# Side-chain swaps in a minibinder against ribosomal protein L23

A surface that mixes exposed hydrophobic side chains with long, charged ones poses a double problem: a binder has to cover the first kind while leaving the second paired or in water. This site on 60S ribosomal protein L23 from Perkinsus olseni is such a surface, built from strands and loops. The design facing it is an 83-residue minibinder.

Target sequence: MGLWQQSVVKCADNCGIFKAVIIGMPKWHHSRGRVGYAFRMAVRDKSREYRGEKLPRGIIVRTKQPIKRKDGSTIKFDENAFIAISNNKPLGNKVKGPVTYECGHSVRNMARWIF

Starting binder sequence: GEDRSPYLYQIVIVILQLIKNGDAEDFEDEDWREFFRGFPKDELIILLRILEYVYKNGEDDDSEEKRRIKRLINIAREVIENQ

Backbone model:
């Protein structure tokens, strides 16, 4: 199952969002989800303390969609996950679990493992 | 850059499905204003035209859906006017 509009995805950061529905991804055309892409979401599940936007932007950090490398090997994750952003900056300061090298500097700085 | 009309159309389709499923009931006008403010003016104009097309060509048997789409059209116009 790849990343499409209406997919329910888990938040991997500590900003207070737990789950969201994907509304749109400007760079993703249809056959492949890509980590590192920005997208727009509708927040579905959040902590009581969450005071952010209900329709924020996010960055994909993990996908179930396989990532094929030039040497023919493939990497994929067991979940689709994102971090939330506001004003082009991450809302949280920590990412749970690994991210990939395709993510930008601000995402990689929040993660302990980069694959 | 690139033609973003297919992306903007996708956004409208998902918004309509959220409305139809009852998943947008807790969103207030200010949530939608914040959402629309996040688009460049030229893209928001295209988004508005897609909303107007859907409103005009939608089935008349779902008056609540039409009412919610009209509300979004009015909010998008307000945001465009204030940019």
């Amino acid at each position: 199952m790849g990343l499409w509009q209406q997919s329910v995805v888990k938040c991997a950061d500590n900003c207070g969002i737990f789950k969201a529905v994907i509304i749109g991804m400007p760079k993703w055309h249809h056959s492949r989800g890509r980590v590192g892409y920005a997208f727009r979401m509708a927040v579905r599940d959040k902590s009581r303390e969450y005071r952010g936007e209900k329709l924020p932007r996010g960055i994909i950090v993990r996908t179930k969609q396989p990532i094929k490398r030039k040497d023919g090997s493939t990497i994929k994750f067991d979940e689709n996950a994102f971090i939330a952003i506001s004003n082009n900056k991450p809302l949280g300061n920590k990412v749970k679990g690994p991210v990939t090298y395709e993510c930008g500097h601000s995402v990689r700085n929040m993660a302990r493992w980069i694959f | 850059g690139e033609d973003r009309s297919p992306y903007l159309y996708q956004i409208v389709i998902v918004i309509l499905q959220l409305i139809k499923n009852g998943d947008a009931e807790d969103f207030e006008d200010e949530d939608w204003r914040e959402f629309f403010r996040g688009f460049p003016k030229d893209e928001l104009i295209i988004l508005l035209r897609i909303l107007e097309y859907v409103y005009k060509n939608g089935e008349d048997d779902d008056s609540e859906e039409k009412r919610r789409i009209k509300r979004l059209i009015n909010i998008a116009r307000e945001v465009i006017e204030n940019q």

All structures and changes in binding described here are computed predictions, not measurements.

In the starting model, the binder's first helix lies against target Gln5, Gln6 and the stretch from Ile23 to Pro26. The following loop and second helix cover target Ala42 and Leu55 and meet Arg40, Arg44 and Lys54. Each candidate is made from the current lead, initially the starting design, and compared with it. Swapped residues always belong to the binder.

1. Pro6→Met replaces a first-helix residue that has no stable contact with the target. The candidate is expected to bind about as well as the lead, and the swap is not kept. Methionine finds no lasting partner either, which probably explains the lack of effect.

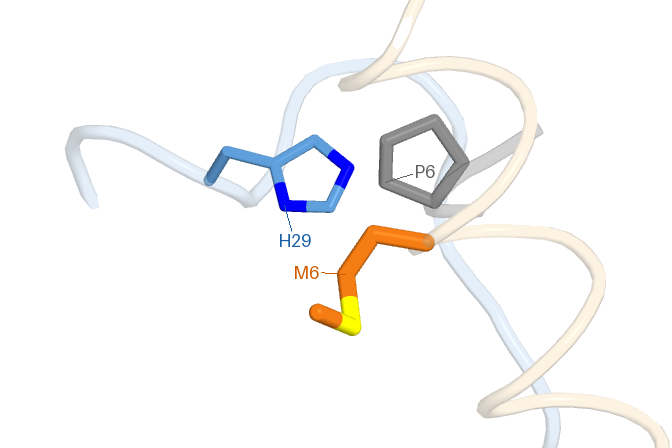
Pro6→Met near target His29, with the old side chain in gray, the new one in orange and the target in blue. Only one of the repeated predictions is pictured each time, with dashes for its possible hydrogen bonds; the text follows the consensus of the predictions, so the two can differ.

2. Tyr7→Met removes a first-helix ring that rests on target Gly24, Met25 and Pro26. A weaker binder is expected. The model cannot place this candidate reliably, so its contacts are unknown, but a flexible chain may cover this stretch less well than a flat ring.

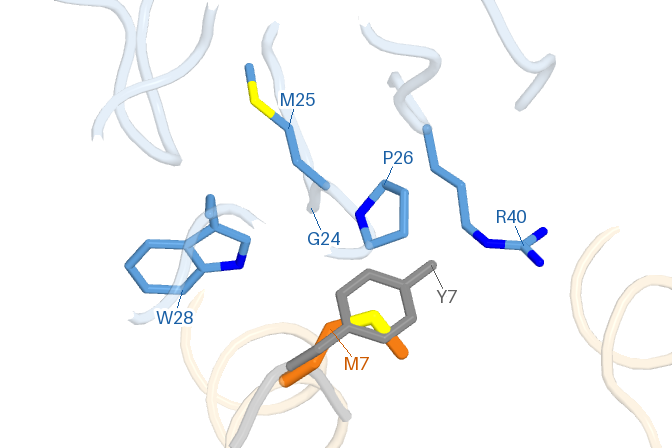
Tyr7→Met beside target Gly24, Met25, Pro26, Trp28 and Arg40.

3. Asp31→Glu lengthens a second-helix acid that forms a salt bridge with target Lys54, and Phe39→Tyr adds a hydroxyl to a loop residue lying against target Arg40. The pair is expected to give a much weaker binder. No dependable complex emerges, and the effects of the two swaps cannot be separated.

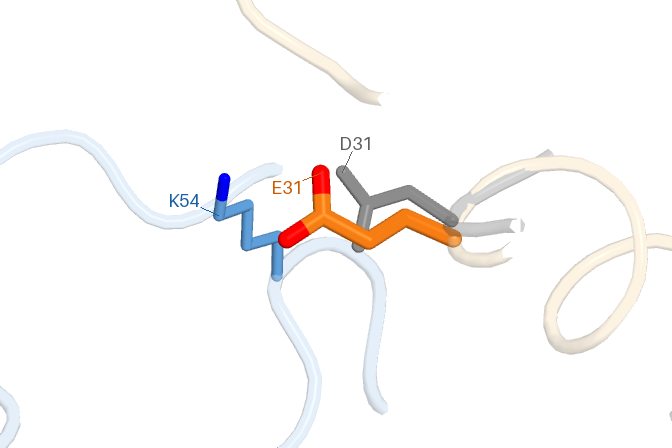
Asp31→Glu near target Lys54, overlaid on the lead's pose.

4. Asp31→Glu, at the bridge to target Lys54, now comes with Glu34→Asp, which shortens a second-helix acid near the like-charged target Glu53. This candidate is expected to bind far more weakly, and its placement is uncertain. Both swaps preserve charge, so side-chain reach or helix stability is a more plausible cause.

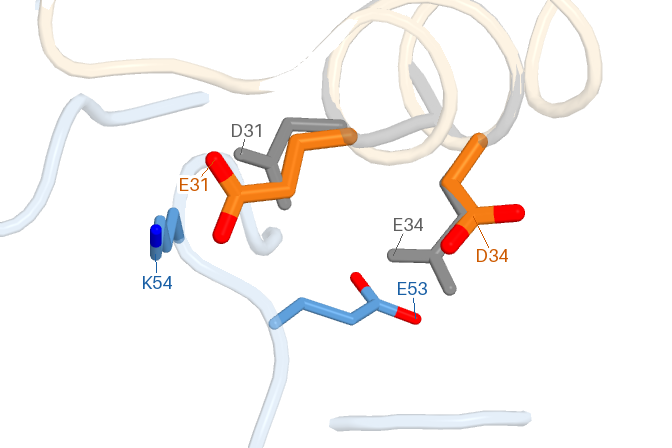
Asp31→Glu and Glu34→Asp on the lead's pose, with target Glu53 and Lys54.

5. Arg4→Leu changes a first-helix residue that grazes target Pro26, while Phe35→Tyr alters a second-helix ring set against target Ile23, Arg40 and Leu55. The prediction is a much weaker binder with no clear docking geometry. The lost charge, a hydroxyl in largely nonpolar surroundings, or their combination could be responsible.

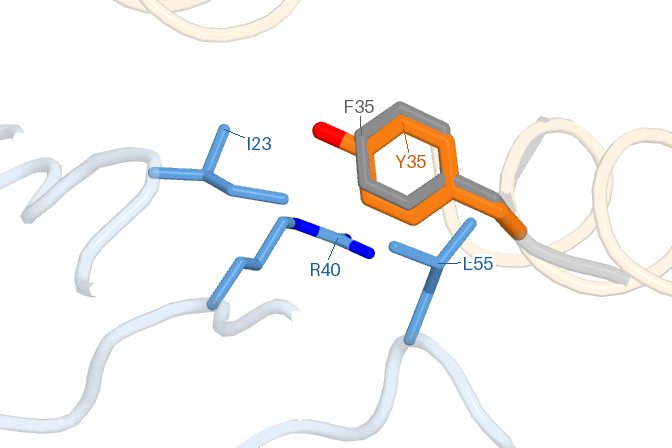
Phe35→Tyr superimposed on the lead's pose among target Ile23, Arg40 and Leu55.

6. Leu18→Val shortens a first-helix residue in light contact with target Ile23, Ala42 and Arg44. With it, Phe27→Tyr modifies a loop ring that sits on target Ala42, Lys54 and Leu55. Much weaker binding is expected, and the complex is poorly defined. Valine may fall short of the hydrophobic patch, or the larger, more polar ring may fit badly.

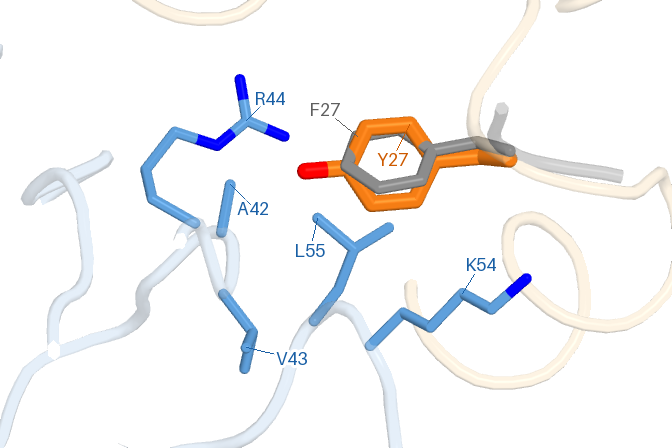
Phe27→Tyr on the lead's pose, beside target Ala42, Val43, Arg44, Lys54 and Leu55.

7. Gln10→Asn shortens a first-helix amide touching target Gln5, and Asp31→Glu extends the partner of target Lys54. The result is expected to be a far weaker binder, without a reliable orientation. Every candidate carrying Glu31 shares this outcome, which casts suspicion on the longer acid, although it is never tested alone.

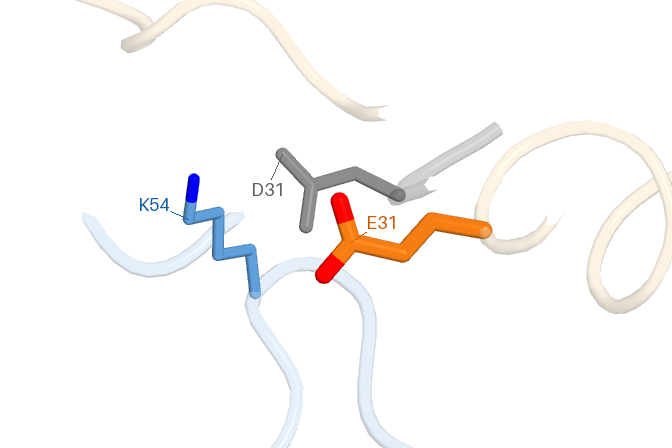
Asp31→Glu next to target Lys54.

8. Tyr7→Trp enlarges the ring that covers target Gly24, Met25 and Pro26. This candidate is expected to be a weaker binder, and its contacts cannot be assigned. Since methionine also falls short, the position seems to favor tyrosine's particular shape or its hydroxyl over hydrophobic bulk in general.

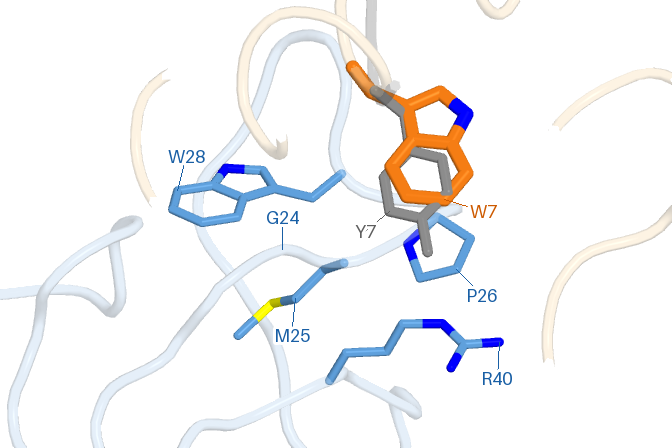
Tyr7→Trp with target Gly24, Met25, Pro26, Trp28 and Arg40.

9. Gly38→Trp adds a large side chain at the end of the second helix, where the binder's backbone hydrogen-bonds to target Arg40. A much weaker binder is predicted. The model settles on no convincing arrangement, but a bulky indole might crowd the arginine while offering no countercharge.

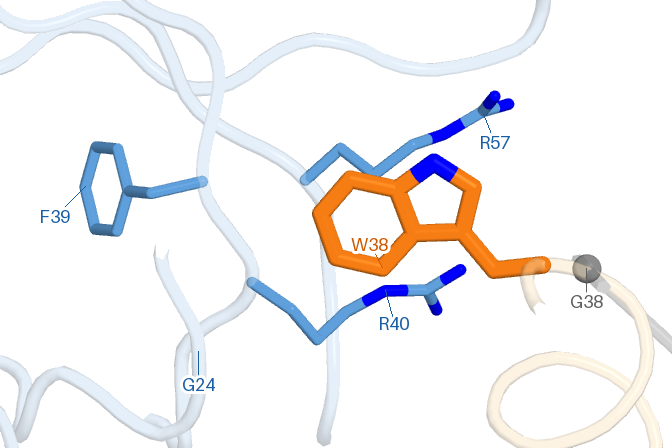
Gly38→Trp near target Gly24, Phe39, Arg40 and Arg57.

10. Leu18→Ala removes most of a side chain that only brushes target Ile23, Ala42 and Arg44. This swap alone is expected to make a far weaker binder, with no well-defined complex. Such light contacts do not explain so large a loss. Leucine may also brace the binder's own fold or shield neighboring contacts from water.

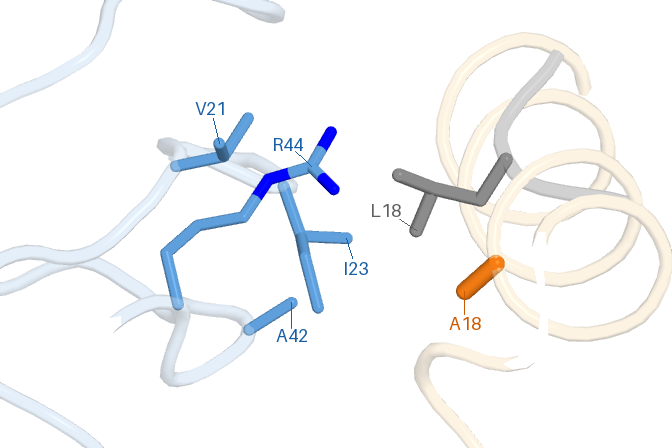
Leu18→Ala facing target Val21, Ile23, Ala42 and Arg44.

11. Ile11→Trp and Gln17→Asn change first-helix residues that lie against target Ile23 and Gln6, respectively. Binding is expected to be much weaker, and no trustworthy placement is found. Crowding by tryptophan over the target strand is a reasonable guess, though neither swap is isolated.

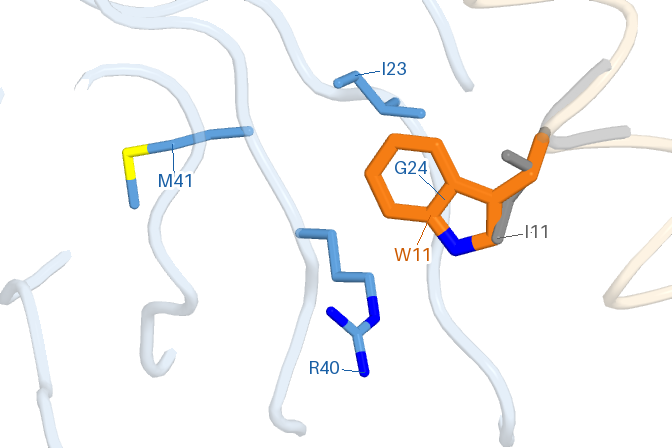
Ile11→Trp overlaid on the lead's pose, with target Ile23, Gly24, Arg40 and Met41.

12. Asp3→His alters a loop residue with no persistent target contact, and Glu34→Asp shortens the acid near target Glu53. The candidate is expected to be neither a stronger nor a weaker binder, so the lead stands. Asp34 now touches Glu53, but the like charges remain close. This tolerance suggests that Glu31 is the main liability in candidate 4.

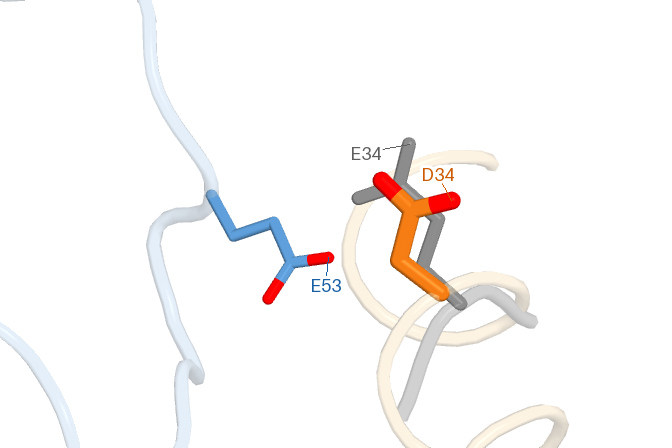
Glu34→Asp beside target Glu53.

13. Asp26→Asn neutralizes a loop residue joined to target Lys54 by a backbone hydrogen bond, and Asp31→Phe replaces the acid that pairs with the same lysine. A weaker binder is expected, with its position on the target unresolved. Removing negative charge beside a basic part of the target is a plausible cause.

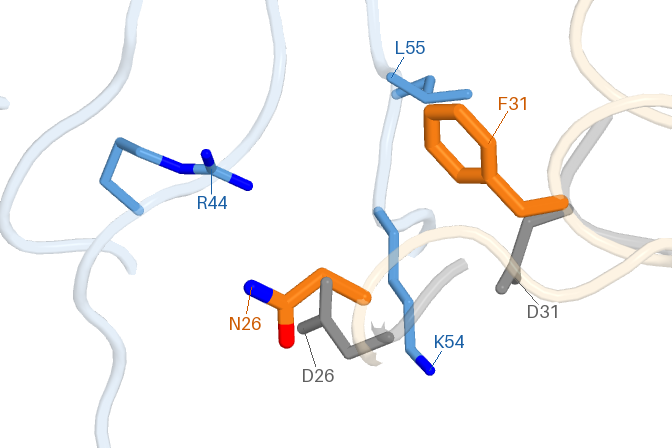
Asp26→Asn and Asp31→Phe on the lead's pose, near target Arg44, Lys54 and Leu55.

14. Leu18→Trp enlarges the residue skimming target Ile23, Ala42 and Arg44, while Phe35→Met removes the ring on target Ile23, Arg40 and Leu55. Together they are expected to yield a much weaker binder. The new contacts are uncertain, but both swaps reshape the surface over Ile23, and either could spoil the fit.

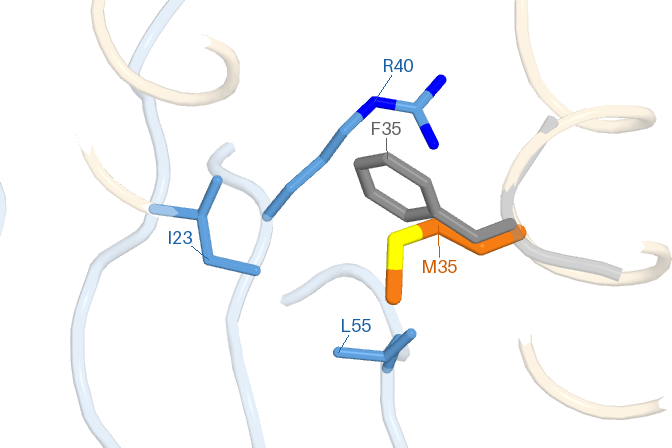
Phe35→Met superimposed on the lead's pose, with target Ile23, Arg40 and Leu55.

15. Gly38→Asp places a short acid where the backbone hydrogen-bonds to target Arg40. The candidate is expected to be a stronger binder and becomes the current lead. Asp38 lies against Arg40 and forms salt bridges and backbone hydrogen bonds with both target Arg40 and Arg57. The contrast with tryptophan suggests that the gain comes from a compact, complementary charge more than from filling space.

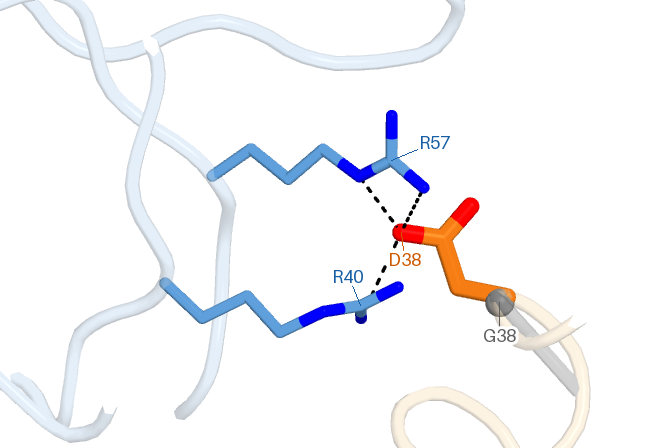
Gly38→Asp with target Arg40 and Arg57.

16. Ile11→Thr puts a smaller, polar residue at a contact with target Ile23, and Gln17→Asn shortens an amide that hydrogen-bonds to target Gln6 in the current lead. A stronger binder is expected, and both swaps are carried forward. Thr11 trades the Ile23 contact for a hydrogen bond to target Gln5, while Asn17 only grazes Gln6. Elsewhere, binder Arg4 gains a hydrogen bond to the backbone of target Trp28, binder Tyr7 exchanges contact with target Pro26 for Gln5, and binder Asp26 settles against target Lys54. Target Arg40 loses its backbone hydrogen bond with binder Asp38 and its contact with binder Phe39. The gain may reflect this wider resettling as much as either swap. Asn17 also appears in candidate 11, which points to Trp11 as the likelier problem there.

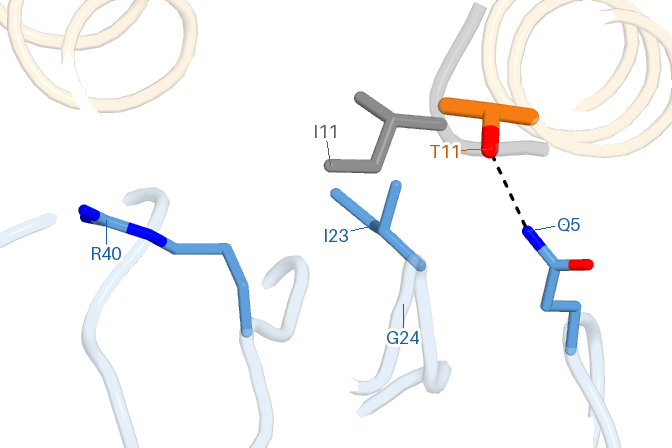
Ile11→Thr among target Gln5, Ile23, Gly24 and Arg40.

17. Glu2→Arg reverses the charge of a loop residue that brushes target His29. Asp31→Lys does the same to a residue now resting on target Lys54 and Leu55. This candidate is expected to be a far weaker binder and cannot be placed with confidence. Repulsion between Lys31 and target Lys54 is plausible, although Arg2 may contribute.

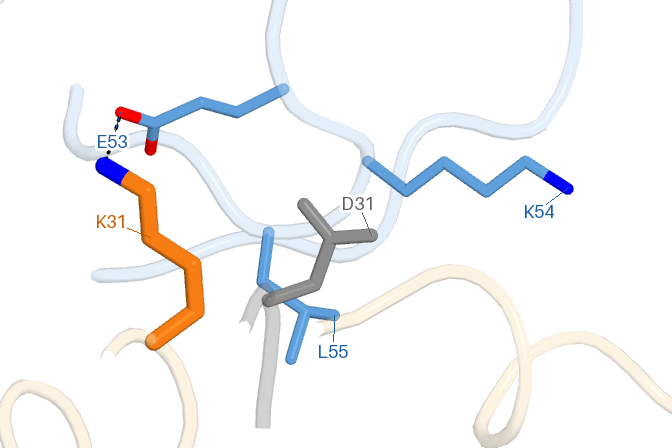
Asp31→Lys near target Glu53, Lys54 and Leu55.

18. Phe27→Val shrinks the loop residue on target Ala42, Lys54 and Leu55, and Phe39→Tyr modifies a ring that has no stable target contact in the current lead. The pair is expected to make a stronger binder, and this candidate takes over as lead. Val27 retains only Leu55, while Tyr39 reaches target Pro26. A smaller residue at 27 may let the binder seat better, or the new ring contact may supply the gain. Tyr39, also present in candidate 3, is at least acceptable in this setting.

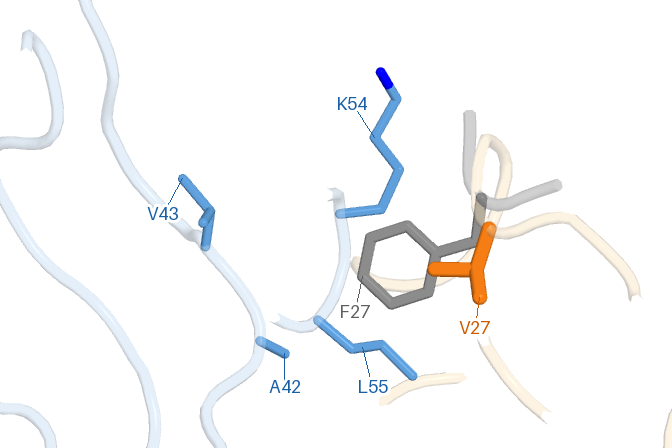
Phe27→Val beside target Ala42, Val43, Lys54 and Leu55.

19. Glu34→Asp shortens the acid near target Glu53, and Phe35→Tyr adds a hydroxyl to the ring on target Ile23 and Arg40. Predicted binding is essentially unchanged, and neither swap is kept. Asp34 gains a salt bridge and a backbone hydrogen bond with Arg40 but stays near Glu53, and Tyr35 adds contact with target Leu55. These contacts do not explain the absence of a gain. Tyr35 is tolerated here, so the loss in candidate 5 may stem from Leu4 or from the different surrounding sequence.

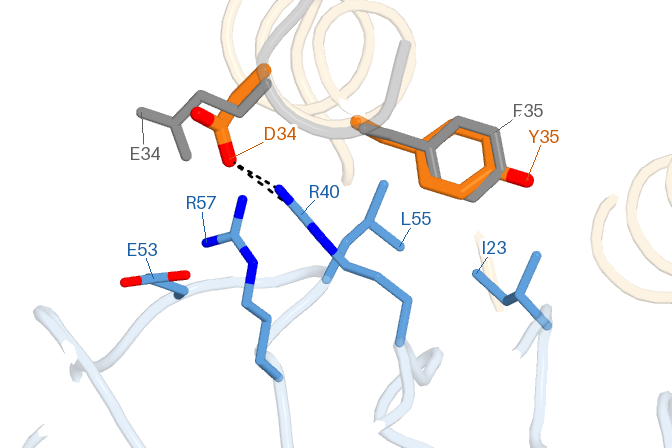
Glu34→Asp and Phe35→Tyr with target Ile23, Arg40, Glu53, Leu55 and Arg57.

The best design overall is candidate 18, which carries Ile11→Thr, Gln17→Asn, Phe27→Val, Gly38→Asp and Phe39→Tyr. It is expected to be a much stronger binder than the starting design, and its interface is modelled with confidence.

Final binder sequence: GEDRSPYLYQTVIVILNLIKNGDAEDVEDEDWREFFRDYPKDELIILLRILEYVYKNGEDDDSEEKRRIKRLINIAREVIENQ

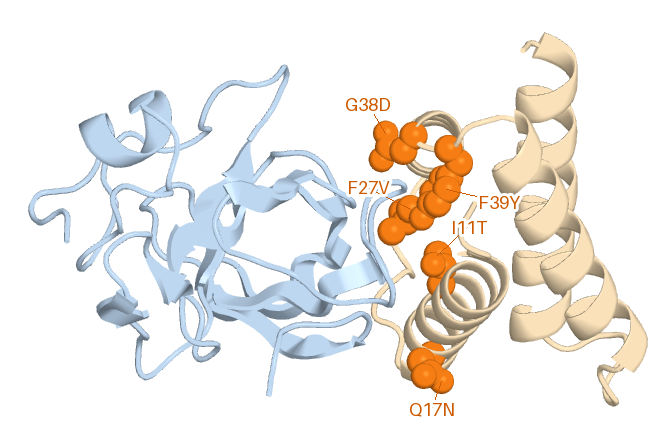
The final complex, with the target in pale blue, the binder in pale orange and side chains that differ from the start as orange spheres.

The predictions favor a closely fitted hydrophobic center. Binder Val14, Leu18 and Phe35 surround target Ile23, with Leu18 also covering Val21 and Ala42, while binder Val27 and Trp32 meet target Leu55. Leucine is the favored residue at 18, valine suffices at 27, and the best-ranked designs keep an aromatic ring at 35. Along the target's loops, the models favor side chains that can hydrogen-bond as well as pack. Binder Tyr7 lies on target Met25 and Trp28 and bonds to the Met25 backbone, binder Thr11 bonds to target Gln5, and binder Arg4 bonds to the backbone of target Pro26 and Trp28. Binder Tyr39 also covers Pro26.

Around this center, the predictions favor short acids facing the target's basic residues. Binder Asp38, paired with target Arg40, is the only gain traced to a single swap. Binder Asp23 and Asp26 pair with target Arg44 and Lys46, respectively, and binder Asp31 lies against target Lys54. The clearest changes to avoid are alanine at 18, tryptophan at 38, and methionine or tryptophan at 7. Tryptophan at 11 and every tested replacement of Asp31 also accompany weaker predicted binding, though that evidence comes only from paired swaps.